Client: The target is dihydroneopterin aldolase from Tepidiphilus: MDSIFIEGLRVEARVGVYAREQVAPQSLTIDLSLGIPPEAGRGDELATTIDYARVIDRVKEELAGRHFRLLERLGEHLVGMLFAEFDASWVRVKIAKIGVRPEVKNVGILLERRRDVG

The starting nanobody is: QVQLQESGGGLVQPGGSLRLSCAASGFIFYDNDMYWVRQAPEKGLEWVSTISGGRDNKYYKDSVKGRFTVSRDNAKNTLYLQMNSLKPEDAAQYYCARFEVPRYRGTAKEYRGQGTQVTVSS

This is the structural model for those sequences.
């Protein structure tokens, strides 16, 4: 099954339980995969597939206006928005914090969800 | 149990206006993003508008920007869609929706009401 993907999307988001983290954004890297429905991409028109540029914009907008205590909640929120606003059959979201520890490149969460078709 | 009930559809001429309502119950309304989606005959569901929980940030499909306004009344658990300058391509069954993403692996659930029909014709 075909998908679109966006790798290495760098965003700033308010994530964490400490007071400093609640008022100051942190740098995150987001990888996304969205499953393309069977009829998508049948033509050579943007309307026949998932608009990855709009996906990127909506992700940035959602994170700019919100604070999350846990990465899991941020991920769940993005999955919900992606299913609600894009015609994706499934979604995979990987969210990583950069520079948390000197011995760790990044640490984060990976979510995979399918759309409930009944 | 989550319940959503849309109303306010009808027949209008091109250029006309309608205001849709969605009564919500069975979940914490003010905390949840709410969506309007629509479905024309023999077409898939199409996203129309989102209104965020809490801050009331509003987002629209490009083809309806400037013509549609989404709003909510958290005291009444009611979502609204004001539709102005209606066009024939806006004719569809309109639904309000909420997505629930499971905390563990699984399937995200979409909750929709029965919908309300919008017909645009002279």
């Amino acid at each position: 099954m075909d998908s679109i993907f966006i790798e290495g999307l760098r965003v700033e988001a308010r994530v964490g339980v400490y007071a400093r983290e609640q008022v100051a954004p942190q740098s995150l890297t987001i990888d996304l995969s969205l499953g393309i429905p069977p009829e998508a991409g049948r033509g050579d028109e943007l309307a026949t597939t998932i608009d990855y540029a709009r996906v990127i914009d909506r992700v940035k907008e959602e994170l700019a206006g919100r604070h999350f205590r846990l990465l899991e909640r941020l991920g769940e929120h993005l999955v919900g928005m992606l299913f609600a606003e894009f015609d994706a059959s499934w979604v995979r979201v990987k969210i990583a914090k950069i520079g948390v520890r000197p011995e760790v490149k990044n640490v984060g969460i990976l979510l995979e969800r399918r759309r409930d078709v009944g | 149990q989550v319940q959503l009930q849309e109303s306010g559809g009808g027949l209008v001429q091109p250029g006309g206006s309608l205001r849709l309502s969605c009564a919500a119950s069975g979940f914490i309304f003010y905390d949840n993003d709410m969506y309007w989606v629509r479905q024309a005959p023999e077409k898939g569901l199409e996203w129309v508008s989102t209104i965020s929980g809490g801050r009331d940030n509003k987002y629209y499909k490009d083809s309806v920007k400037g013509r549609f306004t989404v709003s909510r009344d958290n005291a009444k658990n009611t979502l609204y869609l004001q539709m102005n300058s209606l066009k024939p391509e806006d004719a569809a069954q309109y639904y309000c929706a909420r997505f629930e993403v499971p905390r563990y692996r699984g399937t995200a659930k979409e909750y929709r009401g029965q919908g309300t029909q919008v017909t645009v014709s002279s």

How does it sit on the target?

Consultant: The structures and binding outcomes here are all computed predictions, not measurements. Numbering is sequential along each chain, without an antibody scheme.

The binder's CDR3 follows the target strand at Arg113 and Arg114 through backbone hydrogen bonds, while its Phe99 and Val101 cover a helical patch of target Val79, Phe83 and Ala84. Binder Tyr35, Trp47 and Thr50 gather around target Glu85. Binder Tyr59 rests on target Arg58 and Glu61, and binder Asp33 forms a salt bridge with target Arg66.

Client: What does K109R do in CDR3?

Consultant: Predicted affinity is about the same, so lysine stays. It rests against target Asp116, which arginine only grazes, suggesting that this contact contributes little.

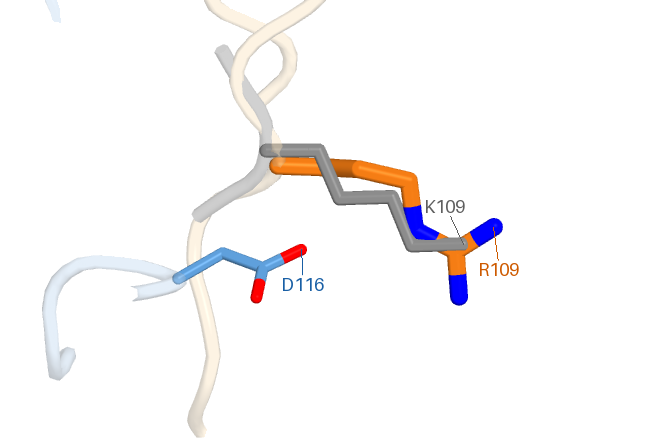
K109R beside target Asp116, with the old side chain gray, the new one orange and target residues blue. The close-ups each come from a single predicted structure, whose polar contacts are dashed; only those that persist from model to model count as bonds in the text.

Client: And T107W, in the same loop?

Consultant: It is expected to reduce affinity greatly. Binder Thr107 lies against target Arg115 and Asp116, whereas the tryptophan candidate cannot be placed reliably. The large ring may not fit beside the strand.

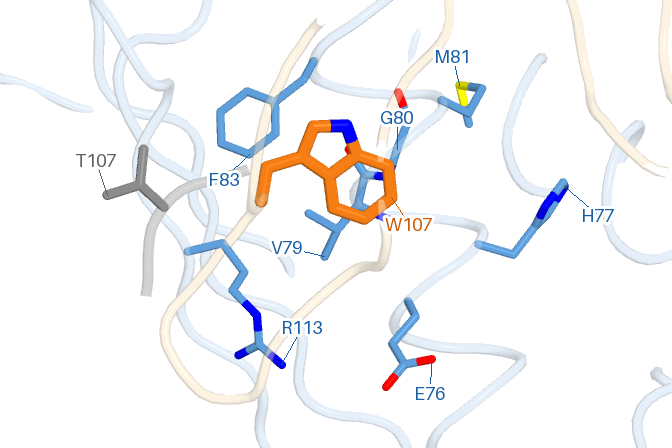
T107W laid onto the earlier pose, with target residues including Val79, Phe83 and Arg113.

Client: What about S52N in CDR2?

Consultant: Predicted affinity is higher, making this the best design so far. Binder Ser52 only brushes target Arg66, while asparagine hydrogen-bonds to target Glu62. The longer amide probably reaches a partner that serine cannot.

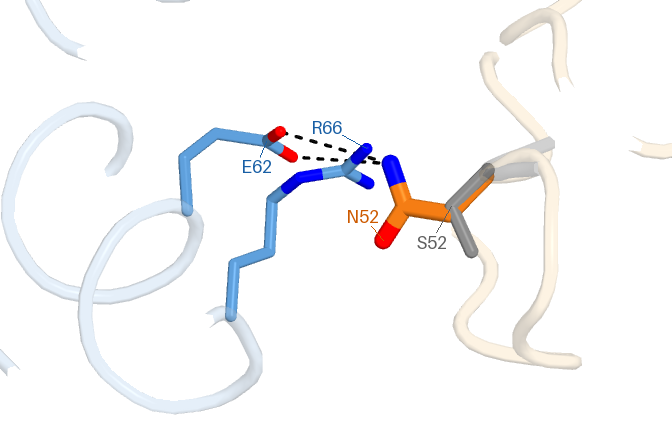
S52N with target Glu62 and Arg66.

Client: How does G53K/R55M/V101F/P102S fare across CDR2 and CDR3?

Consultant: It is computed to be strongly unfavorable. Binder Lys53 finds no lasting partner, and Met55 loses arginine's hydrogen bond to the target Gly65 backbone. Binder Phe101 touches target Val79 and Gly80 but gives up valine's contacts with Glu76 and Arg113. Binder Ser102 loses proline's backbone bond to target Arg113, and binder Asn52 switches from target Glu62 to Arg66. No single mutation can be blamed.

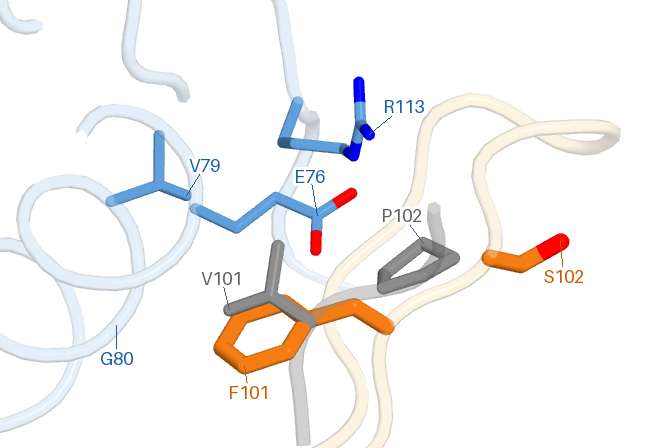
V101F/P102S with target Glu76, Val79, Gly80 and Arg113.

Client: And R55T/G106R, in those same loops?

Consultant: The pair is predicted to boost binding and is carried forward. Binder Thr55 gives up the bond to target Gly65, while Arg106 keeps glycine's backbone pairing with target Arg114. Binder Arg103 gains a salt bridge to target Glu76, and binder Arg105 takes over from Arg103 and Tyr104 in backbone bonding to target Arg113. This CDR3 adjustment may explain the gain, though neither mutation is isolated.

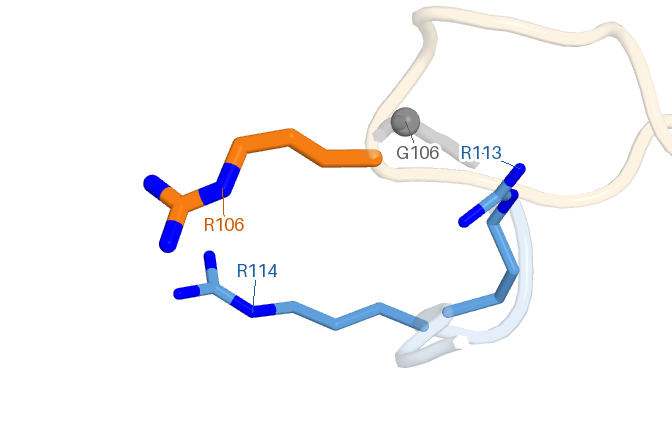
G106R with target Arg113 and Arg114.

Client: What happens with Y35I/R106Q, in CDR1 and CDR3?

Consultant: This candidate is far less likely to bind, by the model. The pose changes: binder Tyr35 lies on target Ala84 and Glu85, but Ile35 meets target Arg20. Binder Gln106 lacks the pairing with target Arg114. Either mutation could be responsible.

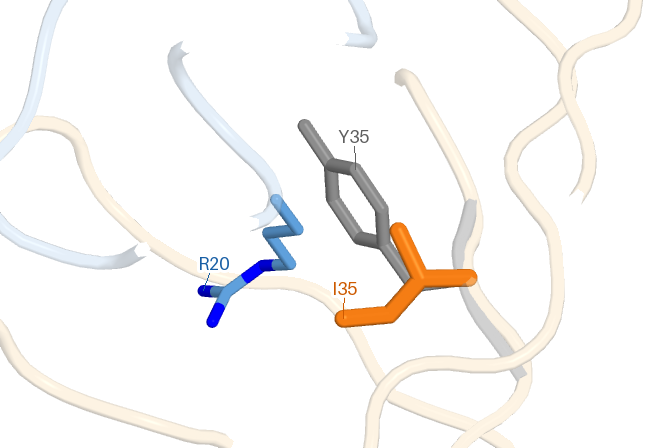
Y35I near target Arg20, with the old binder laid onto the new pose.

Client: What of D33Y/T50K, in CDR1 and CDR2?

Consultant: Predicted affinity is much lower, and no dependable pose emerges. The mutations remove the binder's partners for target Arg66 and Glu85. Lysine could complement glutamate in charge, but it may be too long for threonine's place.

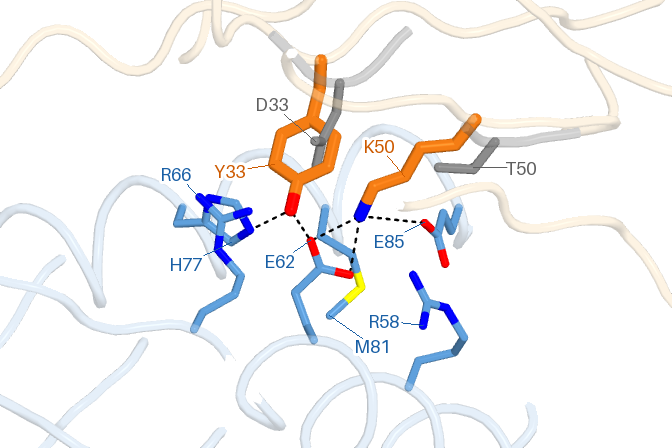
D33Y/T50K with target residues including Glu62, Arg66 and Glu85.

Client: And F29V/R106G, in CDR1 and CDR3?

Consultant: It is predicted to diminish binding. Binder position 29 has no lasting target contact either way. Binder Gly106 loses the pairing with target Arg114, and the bridge from binder Arg103 to target Glu76 disappears. Glycine makes that pairing in the starting design, so it may simply hold the loop less firmly, though F29V could also contribute.

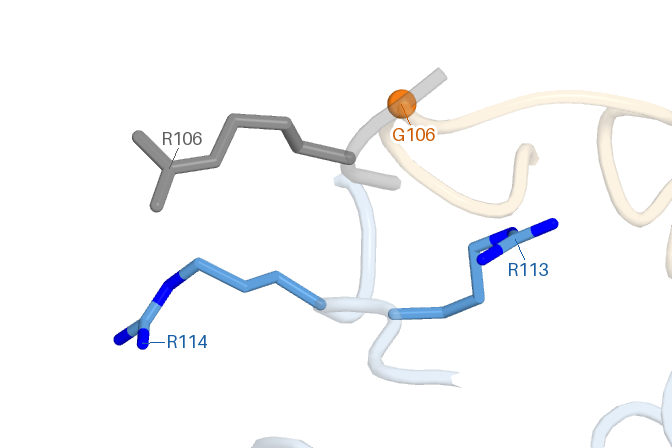
R106G with target Arg113 and Arg114.

Client: How about the aromatic swaps Y35W/F99Y?

Consultant: They are computed to be roughly neutral and are not kept. Binder Trp35 retains contact with target Ala84 and Glu85, adding a hydrogen bond to the latter. Binder Tyr99 covers target Phe83 and Ala84 as phenylalanine does. The extra bond brings no evident net benefit.

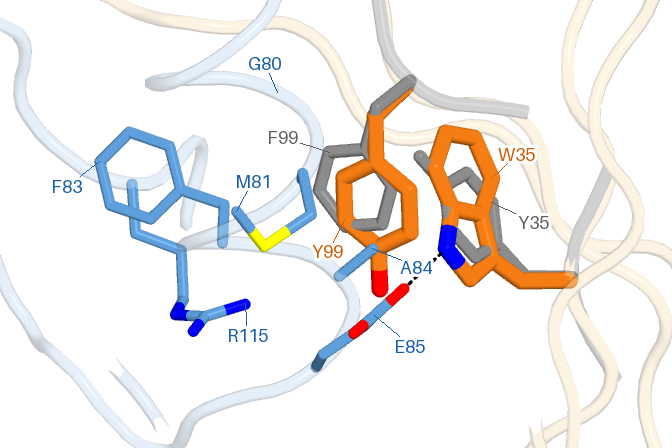
Y35W/F99Y with target residues including Phe83, Ala84 and Glu85.

Client: What does F99M do alone?

Consultant: Predicted affinity hardly moves, so the best design so far is unchanged. Methionine preserves the contacts with target Phe83 and Ala84 and also reaches Gly80. A flexible hydrophobic chain can apparently stand in for the ring.

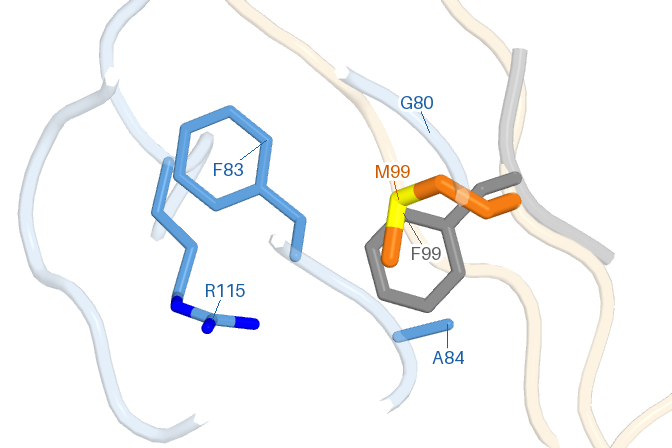
F99M with target Gly80, Phe83, Ala84 and Arg115.

Client: And R103G in CDR3?

Consultant: It is expected to reduce affinity. Binder Arg103 forms a salt bridge with target Glu76, whereas glycine only skims target Glu76 and Arg113. Losing the charge pair is the likely cost, perhaps along with a looser loop.

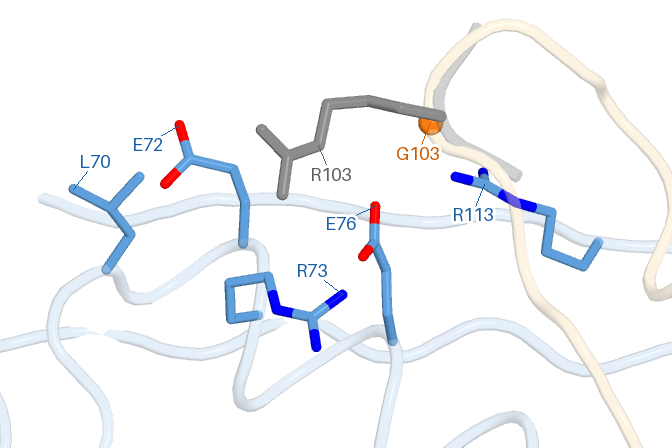
R103G with target residues including Arg73, Glu76 and Arg113.

Client: What about T50W/N52D/F99S/P102D, spanning CDR2 and CDR3?

Consultant: The combination is computed to be highly unfavorable, with no trustworthy pose. Judging from the earlier structure, binder Trp50 replaces a small hydrogen-bonding partner of target Glu85, and binder Asp52 could repel target Glu62. Binder Ser99 offers little cover for target Phe83 and Ala84, while binder Asp102 lacks proline's rigidity. Their effects cannot be separated.

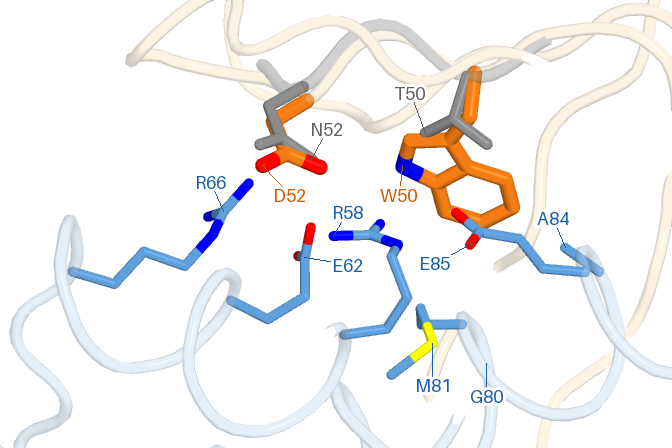
T50W/N52D laid onto the earlier pose, with target residues including Glu62 and Glu85.

Client: How does Y35F/V101P compare?

Consultant: It is predicted to diminish binding sharply. Binder Phe35 keeps tyrosine's contacts with target Ala84 and Glu85. Binder Val101 nestles among target Glu76, Val79 and Arg113, but proline scarcely reaches Glu76, and binder Pro102 meets the other two instead. That points toward V101P, without clearing the loss of tyrosine's hydroxyl.

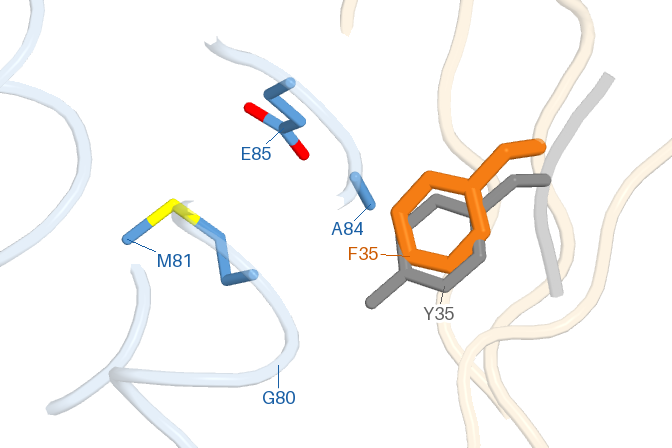
Y35F with target Gly80, Met81, Ala84 and Glu85.

Client: And F99L/R106H, both in CDR3?

Consultant: By the model, this candidate is much less likely to bind. Binder Phe99 covers target Phe83 and Ala84, and binder Arg106 pairs with target Arg114. Their replacements yield no reliable pose, so contacts cannot show which matters.

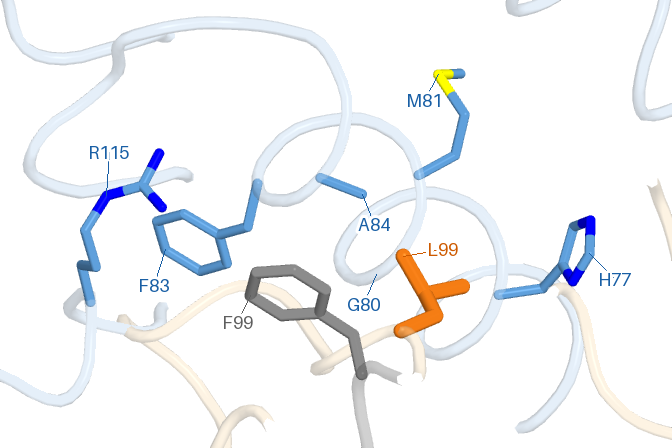
F99L laid onto the earlier pose, with target residues including Gly80, Phe83 and Ala84.

Client: What does Y59E do in CDR2?

Consultant: Predicted affinity is far lower. Tyrosine lies across target Arg58 and Glu61. Glutamate gains a salt bridge to the former but brings negative charge near the latter. Repulsion and lost aromatic surface probably outweigh the new bridge.

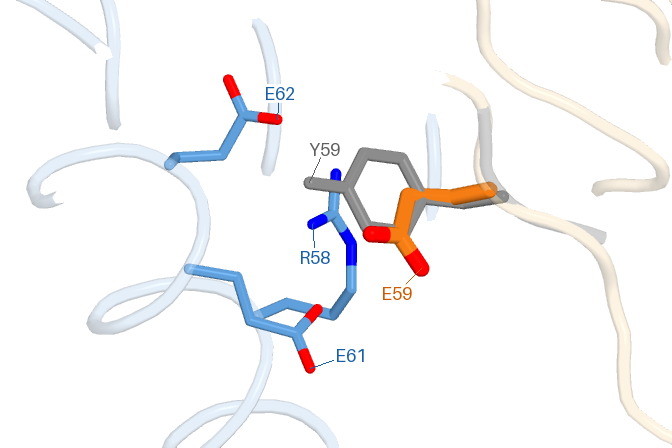
Y59E with target Arg58, Glu61 and Glu62.

Client: And the CDR3 charge reversal R105D?

Consultant: It is expected to leave affinity about level and is not adopted. Both residues bond to target Arg113 through their backbone, which may explain the tolerance. Binder Thr107 loses contact with target Arg114 at no clear cost.

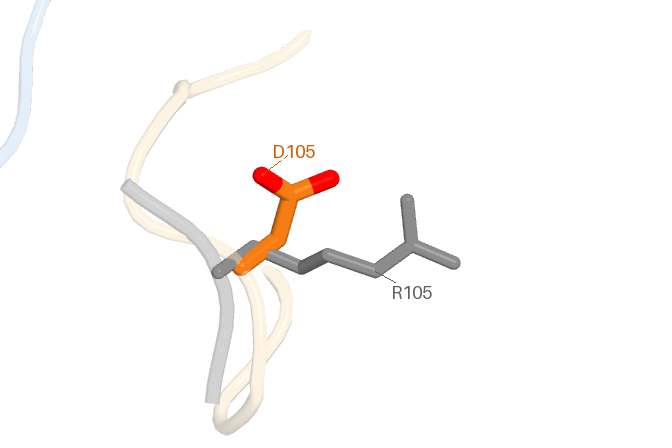
R105D, with no target residue close enough to be drawn.

Client: What about T50N in CDR2?

Consultant: It is expected to reduce affinity severely. Binder Thr50 hydrogen-bonds to target Glu85, and with asparagine the nanobody has no convincing placement. Polarity alone seems insufficient, and threonine's compact, branched shape may matter too.

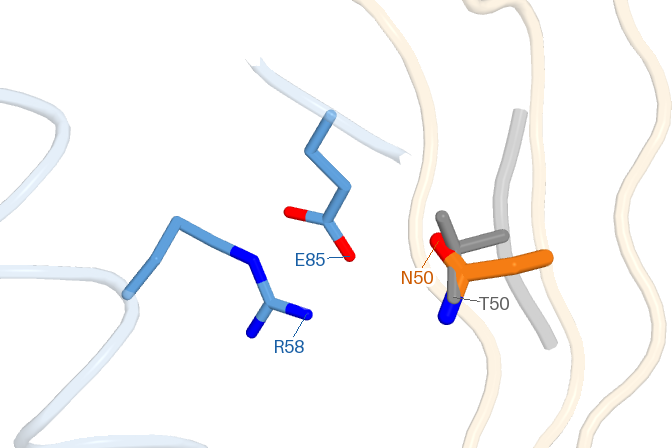
T50N with target Arg58 and Glu85.

Client: How does T55R/K58T/F99M/P102S fare, across CDR2 and CDR3?

Consultant: It is expected to enhance affinity and becomes the best design so far. Binder Thr55 only grazes target Gly65, whereas arginine lies against target Arg66 despite their like charges. Binder position 58 has no lasting contact either way. Binder Met99 adds target Gly80 to its contacts, and binder Ser102 keeps the backbone bond to target Arg113.

Elsewhere, binder Lys109 regains target Asp116, but binder Asp33 loses its bridge to target Arg66, and binder Arg105 its bond to target Arg113. These mixed changes do not clearly explain the gain, and F99M alone is about neutral.

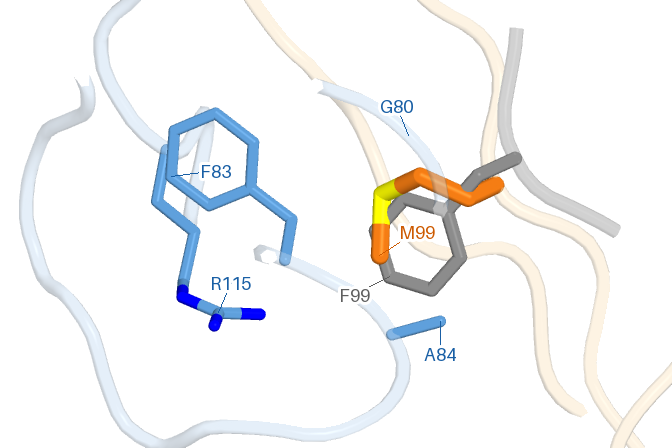
F99M with target Gly80, Phe83, Ala84 and Arg115.

Client: Which design is best overall?

Consultant: The one carrying S52N/K58T/F99M/P102S/G106R relative to the start, with binder position 55 back at arginine. Its predicted affinity is far higher than the starting design's, and its interface is modelled with confidence.

Its sequence is: QVQLQESGGGLVQPGGSLRLSCAASGFIFYDNDMYWVRQAPEKGLEWVSTINGGRDNTYYKDSVKGRFTVSRDNAKNTLYLQMNSLKPEDAAQYYCARMEVSRYRRTAKEYRGQGTQVTVSS

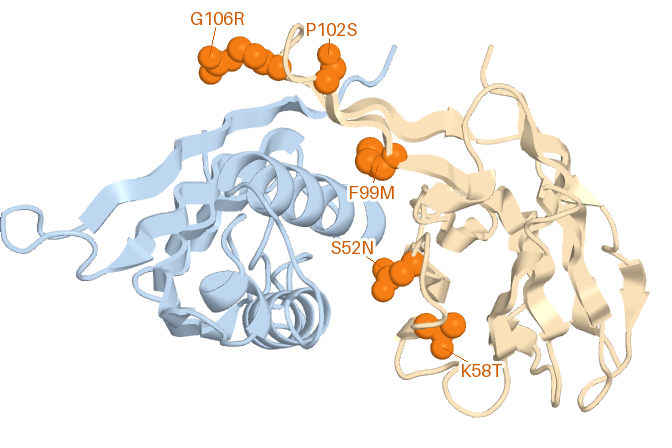
The final complex, with the target pale blue, the binder pale orange and side chains that differ from the start as orange spheres.

Client: So what does this target want from a binder?

Consultant: The predictions favor a CDR3 whose backbone, at positions 102, 106 and 108, bonds along target Arg113, Arg114 and Asp116, with arginine the best-supported choice at 106. Over the target's Val79 to Ala84 patch, they favor binder valine at 101 and methionine or an aromatic ring at 99.

Target Glu85, Glu62 and Glu76 are best served by binder Thr50, Asn52 and Arg103 respectively, each supported by a single mutation. So is binder Tyr59, over target Arg58 and Glu61. An aromatic residue appears to suit binder position 35, while 105 and 109 tolerate the swaps examined.

The predictions argue against tryptophan at binder position 107, negative charge at 59, glycine at 103 and even a similarly polar replacement at 50. Phenylalanine or proline at 101 also looks risky, though that evidence comes only from combined mutations.